User: What chemical problem does this site on Ideonella CheW, a chemotaxis coupling protein, pose for a binder?

Model: It is a largely hydrophobic surface, built from strands, loops and a helix, with charged residues around it. A binder has to cover the greasy part while accommodating those charges. All the structures and changes in binding discussed here are computed, not measured.

User: The target sequence is: MSLHASSAPHAPPHGALAPLPGNADTGAAGLRQFLRFALGEVSYAVPIDLVREILEVPPTTAMPMMPSFVRGVMNLRGAVVPVIDLAARLGLPNTPLARRTAVVVVEVPQPPGDEGGNRADAQVLGVLVDAVHEVLETPEALIEPPPALGTRIAPRFIAGITRARGQFVTIVDLGQSLDSEELARMIAVELQD

The starting design, a 63-residue minibinder, is: DEEEEFLKLFKLFMDWLIKIFKKLLKELKKEKGDDIDEEDIEEEAKKMAEKMKKKFKKKMEEQ

Predicted starting complex, target first:
Amino acid sequence: MSLHASSAPHAPPHGALAPLPGNADTGAAGLRQFLRFALGEVSYAVPIDLVREILEVPPTTAMPMMPSFVRGVMNLRGAVVPVIDLAARLGLPNTPLARRTAVVVVEVPQPPGDEGGNRADAQVLGVLVDAVHEVLETPEALIEPPPALGTRIAPRFIAGITRARGQFVTIVDLGQSLDSEELARMIAVELQD
Amino acid sequence: DEEEEFLKLFKLFMDWLIKIFKKLLKELKKEKGDDIDEEDIEEEAKKMAEKMKKKFKKKMEEQ
């Protein structure tokens, strides 16, 4: 059983816990803040500093011939923001549109590029979720690495595991799950005859 | 007007596609060890987006 199949770098054992994106000081030493939400009946989270806003599902225009995880696009203050069905992207059942369904507008982490730090390449996406719950604050020390097996989503998409309200919470690695190159590869499949 | 709104959103969506296709093309050139020429990348990404646009149009005509 290989615990090292993750595409993310593994933290060294000594003092170098793999920092999660948004390892910003929360005002108390060693606390991390996340937006907790549901995909289906299961709790997930993302670092709060990657969240720009939370919307009721806006008018969303479907784009034909996209992979099923691309639900469409929305107009956010004059800019086009693609709406990704996060559950579908992660290999889970598609998210139904219901009363609690929401769009979380996120800024996807970009790897350092050779473009001289050009921030114009930052990617903003809407991710569709079944419900938004709360801002979860948890000690860094209580965030466990992803298990190698037995996860509902691929371990490479998991930044860590923590707990809230007696339930496991899976912290999603947005950089891995919404990587622009990988999304482009998946969309480009439709160009092949 | 719903048709005008769709066309506006579609044009903006094509711009987004070009942006992410450029990221893909840059990574493919890095994997091969090729030099990155931004103009060639831009032109190729636009070609990919145009191919996608043509396939959308053809598919809609079949339905």

What happens with tryptophan in place of Phe6, serine in place of Leu9 and alanine in place of Met48?

Model: That mutant ranks far worse, with no reliable placement on the target. The binder meets CheW with two helices: Phe6 and Leu9, on the first, rest against the target's Thr61 and Val73, and Met48, on the second, against Leu191. Shrinking two of these probably sacrifices hydrophobic contact. Throughout, residues numbered above 60 are the target's.

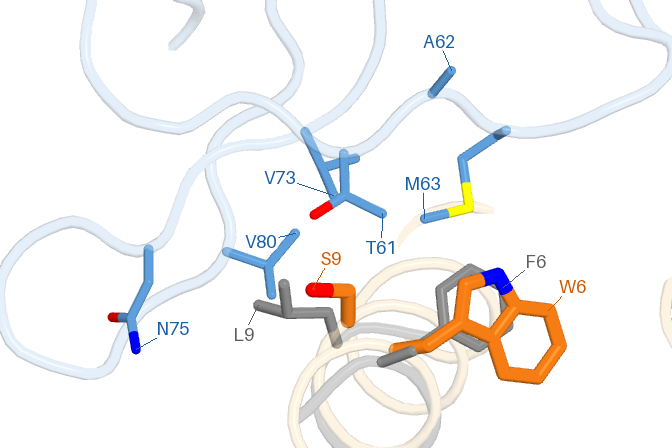
Ser9 and Trp6 overlaid on the earlier pose near Val73 and Thr61, with old side chains gray, new ones orange and target residues blue. Dashes in these pictures mark polar contacts in a single prediction; the text counts only contacts that most of the models share.

User: And lysine in place of Leu9, with tyrosine in place of Lys23?

Model: Predicted affinity falls sharply, and the pose is uncertain. Lysine would bring a charge toward hydrophobic Val73, while first-helix Lys23 had hydrogen-bonded to Gln110 and touched Ser180. Either mutation could be responsible.

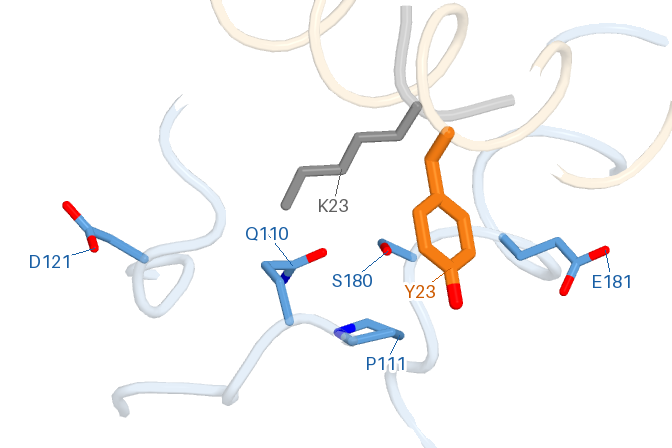
Tyr23 near the target's Gln110 and Ser180.

User: What about leucine in place of Phe6 and glutamine in place of Met52?

Model: The pair comes out far behind in the prediction, with no trustworthy complex. Met52, on the second helix, lies among Met66, Ile187, Glu190 and Leu191. A polar amide plausibly suits this mostly greasy spot poorly, though the smaller residue beside Thr61 may also matter.

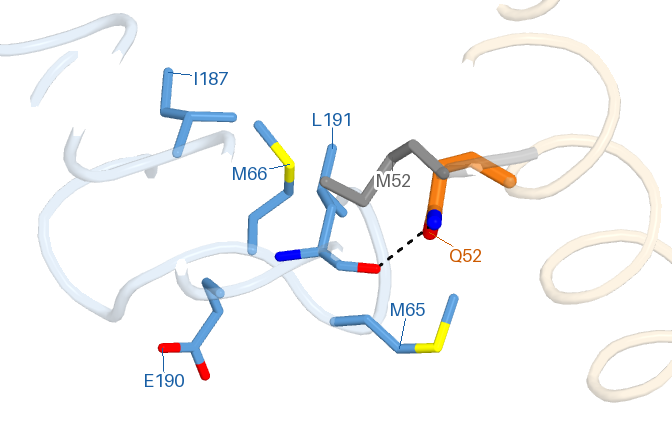
Gln52 with the target's Met66, Ile187 and Leu191.

User: Glutamine in place of Leu9, valine in place of Leu17 and phenylalanine in place of Lys59?

Model: This is expected to be a much weaker binder, and its position is unresolved. Leu17 originally meets Ile187, and Lys59 meets Met65. Every polar replacement for Leu9 so far has fared badly, suggesting that Val73 prefers a hydrocarbon neighbor, but each had companions.

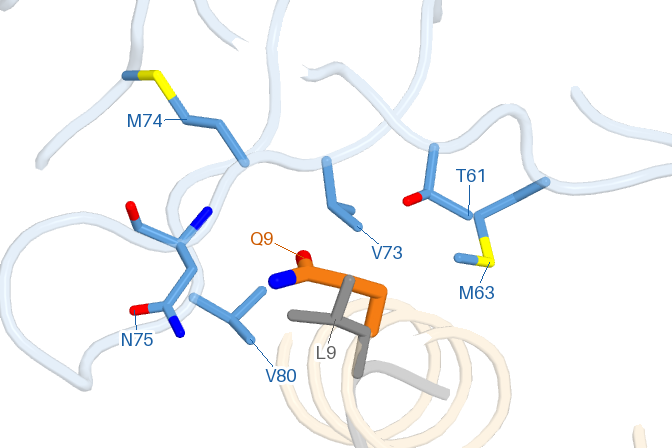
Gln9 overlaid on the earlier pose near the target's Val73.

User: How about phenylalanine in place of Trp16, lysine in place of Glu27 and isoleucine in place of Phe56?

Model: The modelled interaction gets weaker. Trp16, midway along the first helix, spans Pro82, Leu125 and Ile187; the smaller ring keeps only Pro82 and picks up Gln123. That may outweigh removing a like charge beside Glu181, and Ile56 adding Met65 to its contact with Pro64.

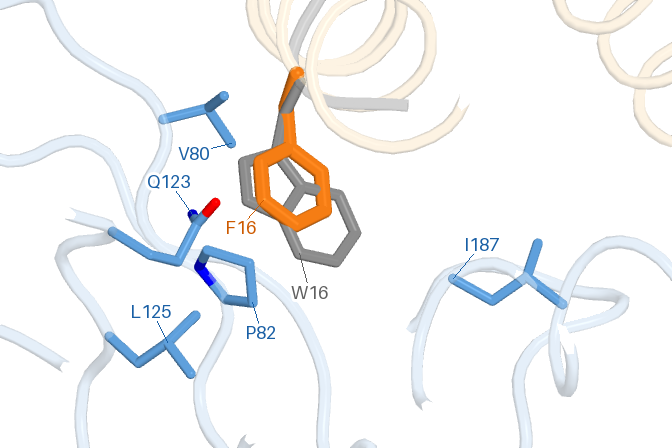
Phe16 near the target's Pro82, Gln123 and Leu125.

User: Histidine in place of Lys23 and phenylalanine in place of Lys55?

Model: It ranks far worse and cannot be placed with confidence. Second-helix Lys55 lies along Met65, Glu190 and Leu191, hydrogen-bonds to the backbone of Glu190 and Gln192, and forms a salt bridge with Asp193. Phenylalanine's ring can supply none of those polar bonds, a plausible cost alongside the change near Gln110.

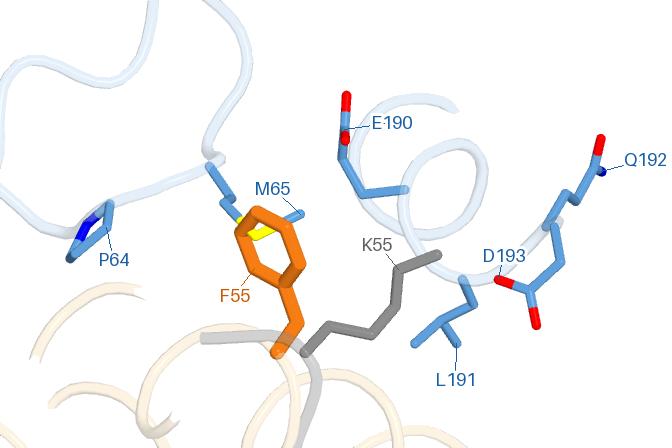
Phe55 overlaid on the earlier pose near the target's Glu190 and Asp193.

User: Suppose we have tryptophan in place of Phe13, methionine in place of Ile20 and glutamine in place of Lys55.

Model: Predicted affinity falls. On the first helix, Trp13 keeps Met63, Met66 and Val73 and adds Pro82, while Met20 extends from Ala184 to Gln123 and Ser180. But neutral Gln55 lacks the Asp193 salt bridge, Trp16 loses Leu125 and Ile187, and Lys30 loses its pairing with Asp114. The new contacts apparently do not compensate.

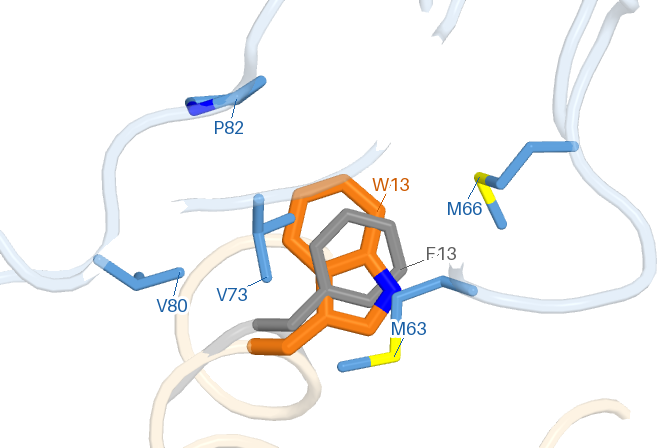
Trp13 among the target's Met63, Met66, Val73 and Pro82.

User: Methionine in place of Phe21, tyrosine in place of Lys30 and tryptophan in place of Lys55?

Model: The modelled interaction gets much weaker, with no dependable pose. Phe21 had covered Ala184, Ile187 and Ala188 on the target's helix. Giving up that ring and both lysines' salt bridges offers several possible causes.

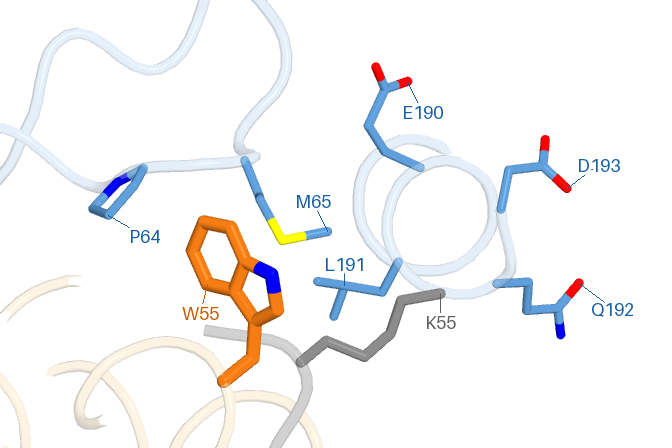
Trp55 near the target's Glu190, Leu191 and Asp193.

User: What about valine in place of Ile20 and methionine in place of Lys23?

Model: They come out behind in the prediction. Val20 still touches Ala184 and Met23 still touches Ser180, but methionine drops the hydrogen bond to Gln110. Contacts also shift elsewhere, with Trp16 leaving Leu125 and Met52 leaving Met66, so the cost may be distributed.

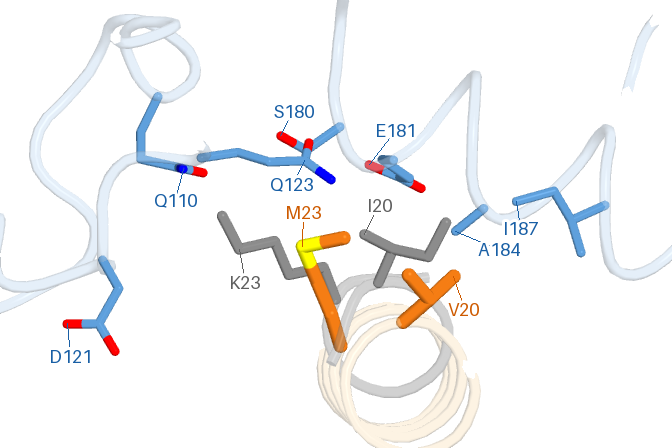
Met23 and Val20 beside the target's Ser180 and Ala184.

User: And histidine in place of Trp16, again with valine in place of Ile20?

Model: The mutant ranks far worse, and where it sits is unclear. Val20 also appeared in the milder setback just before, which casts suspicion on histidine, smaller and more polar than tryptophan, facing Pro82, Leu125 and Ile187.

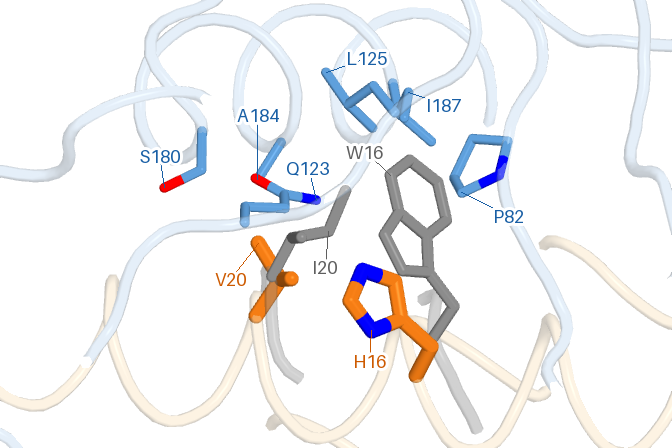
His16 and Val20 near the target's Pro82, Leu125 and Ala184.

User: Phenylalanine in place of Trp16, aspartate in place of Glu31 and isoleucine in place of Lys57?

Model: Predicted affinity falls steeply, and no convincing pose emerges. Besides the smaller ring, the shorter acid may fail to reach Arg185, Glu31's salt-bridge partner. Lys57 had no stable contact with the target.

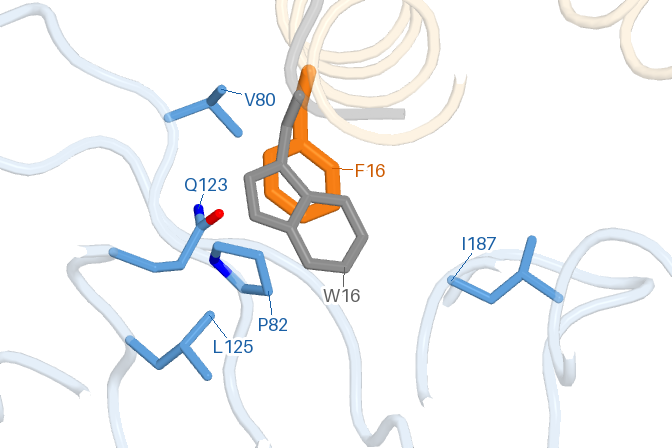
Phe16 with the target's Pro82, Leu125 and Ile187.

User: Tryptophan in place of Leu12, arginine in place of Lys23 and isoleucine in place of Met48?

Model: A much weaker binder is expected, its placement doubtful. First-helix Leu12 sits against Val80, where tryptophan may be too bulky. The changes facing Gln110 and Leu191 cannot be cleared of blame, though.

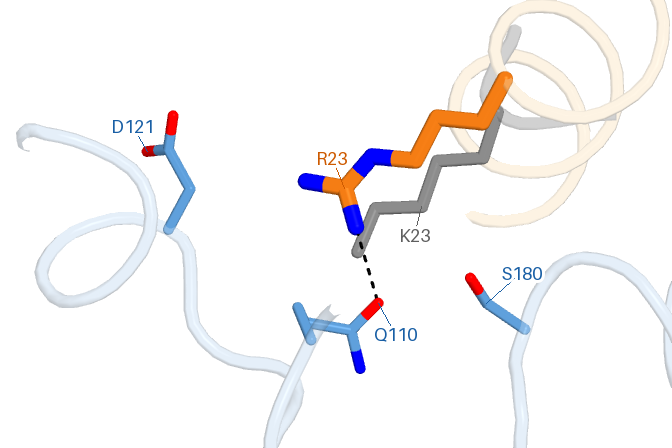
Arg23 near the target's Gln110, Asp121 and Ser180.

User: What happens with aspartate in place of Glu31 and serine in place of Phe56?

Model: It comes out far behind in the prediction. Asp31 loses the Arg185 salt bridge, and Lys55 its hydrogen bond to Gln192. Ser56 still touches Pro64 and hydrogen-bonds to its backbone, but that is probably a poor trade for a hydrophobic side chain.

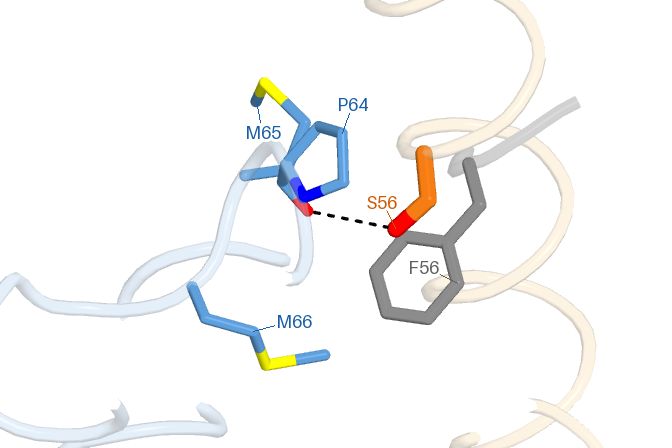
Ser56 beside the target's Pro64 and Met65.

User: Arginine in place of Lys26, arginine in place of Glu27 and isoleucine in place of Phe56?

Model: Predicted affinity rises, making this the best design so far, and all three mutations carry forward. Glu27 put a negative charge beside Glu181; Arg27 forms a salt bridge there instead. Ile56 reaches Met65 as well as Pro64, while Arg26 has no lasting target contact. Charge matching and loop packing are plausible causes, even though Trp16 loses Leu125 and Lys30 loses Asp114.

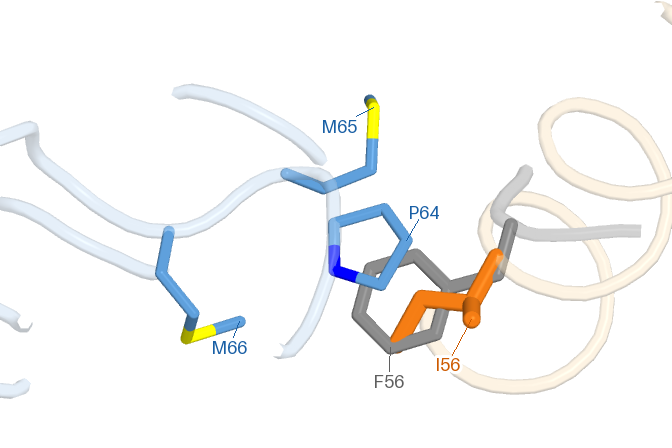
Ile56 against the target's Pro64 and Met65.

User: From there, glycine in place of Leu12 and glutamine in place of Lys23?

Model: The modelled interaction gets stronger, so both are kept in the new best design so far. Gly12 only grazes Val80, and Gln23 rests on Ser180, whereas Lys23 had by now been hydrogen-bonding to Asp121's backbone. Leu9 gains Val73 and Met74, and Phe13 gains Val70. Removing bulk perhaps lets the helix settle closer, though neither mutation is tested alone.

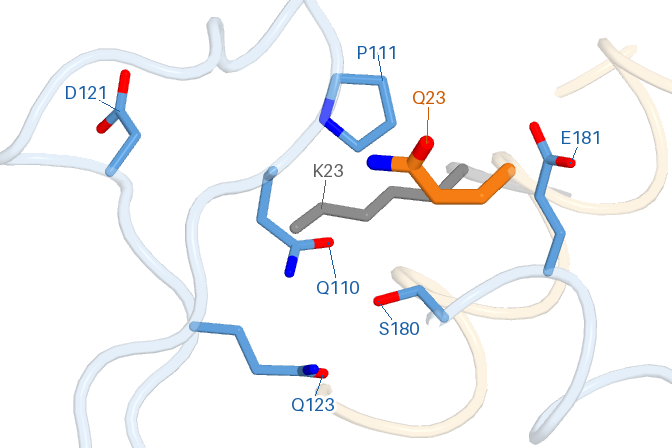
Gln23 near the target's Ser180 and Asp121.

User: Lysine in place of Leu7 and alanine in place of Lys59?

Model: The mutant ranks about the same and is not adopted. Neither residue at position 7 engages the target consistently, and Ala59 touches Pro64 and Met65 as lysine did, suggesting that the long, charged side chain is dispensable.

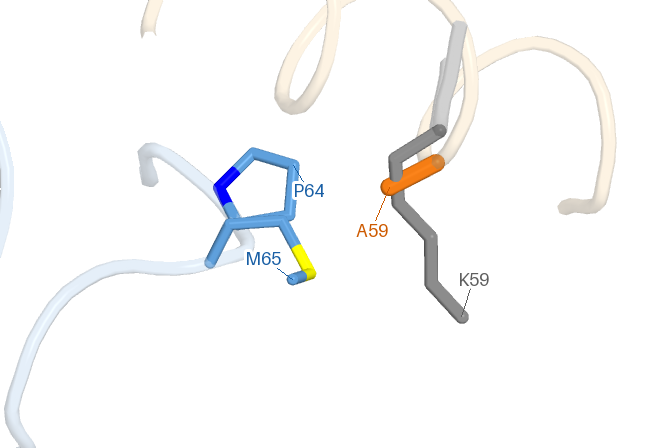
Ala59 beside the target's Pro64 and Met65.

User: Lysine in place of Met14 and aspartate in place of Glu31?

Model: That is expected to be a weaker binder. Position 14 stays clear of the target, and either acid at 31 merely brushes Arg185. Leu9 loses Met74, but the contacts do not really explain the decline.

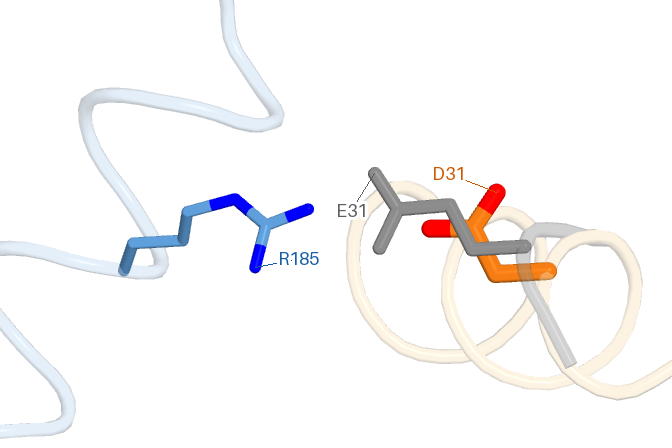
Asp31 near the target's Arg185.

User: Isoleucine in place of Leu17 and leucine in place of Ile56?

Model: It ranks worse. The residues keep their respective partners, Ile187 and Pro64, and Phe21 gains Leu191, but Met52 loses Glu190 and Lys55 loses its packing against Leu191. Since these are swaps between isomers, side-chain shape seems to matter.

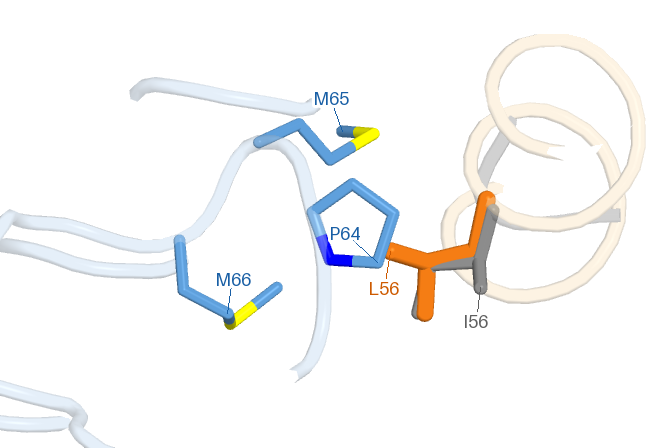
Leu56 near the target's Pro64 and Met65.

User: Which design is best overall?

Model: The one carrying Gly12, Gln23, Arg26, Arg27 and Ile56. It ranks far better than the start, and its interface is predicted with confidence.

Its sequence is: DEEEEFLKLFKGFMDWLIKIFKQLLRRLKKEKGDDIDEEDIEEEAKKMAEKMKKKIKKKMEEQ

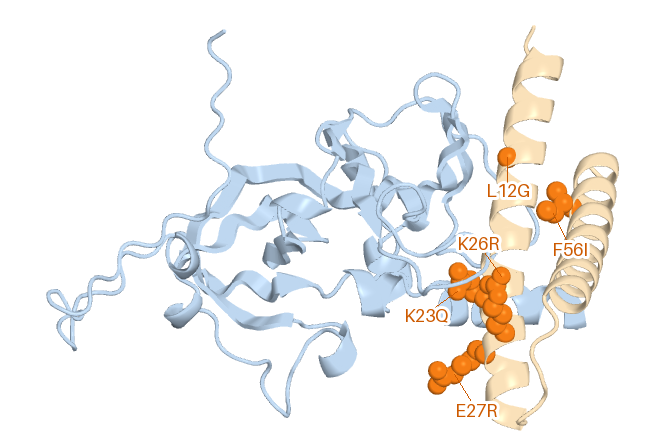
The final complex, with the target pale blue, the binder pale orange and the changed side chains as orange spheres.

User: So what does this target want from a binder?

Model: The predictions favor a hydrophobic first-helix face: Leu9 by the target's Val73, Phe13 by Met63 and Met66, Trp16 across Pro82, Leu125 and Ile187, and Leu17, Ile20 and Phe21 on the target's helix. On the second helix, they favor Met48 and Met52 by Leu191, Ile56 by Pro64, and Lys55 pairing with Asp193. The best design also has a tiny residue at 12, glutamine at 23 and a positive charge at 27, facing Glu181.

They argue against polar residues at 9, 52 or 56, smaller rings at 16, bulk at 12, aspartate at 31 and losing the charge at 55. Because the mutations always came in groups, each of these preferences is an inference.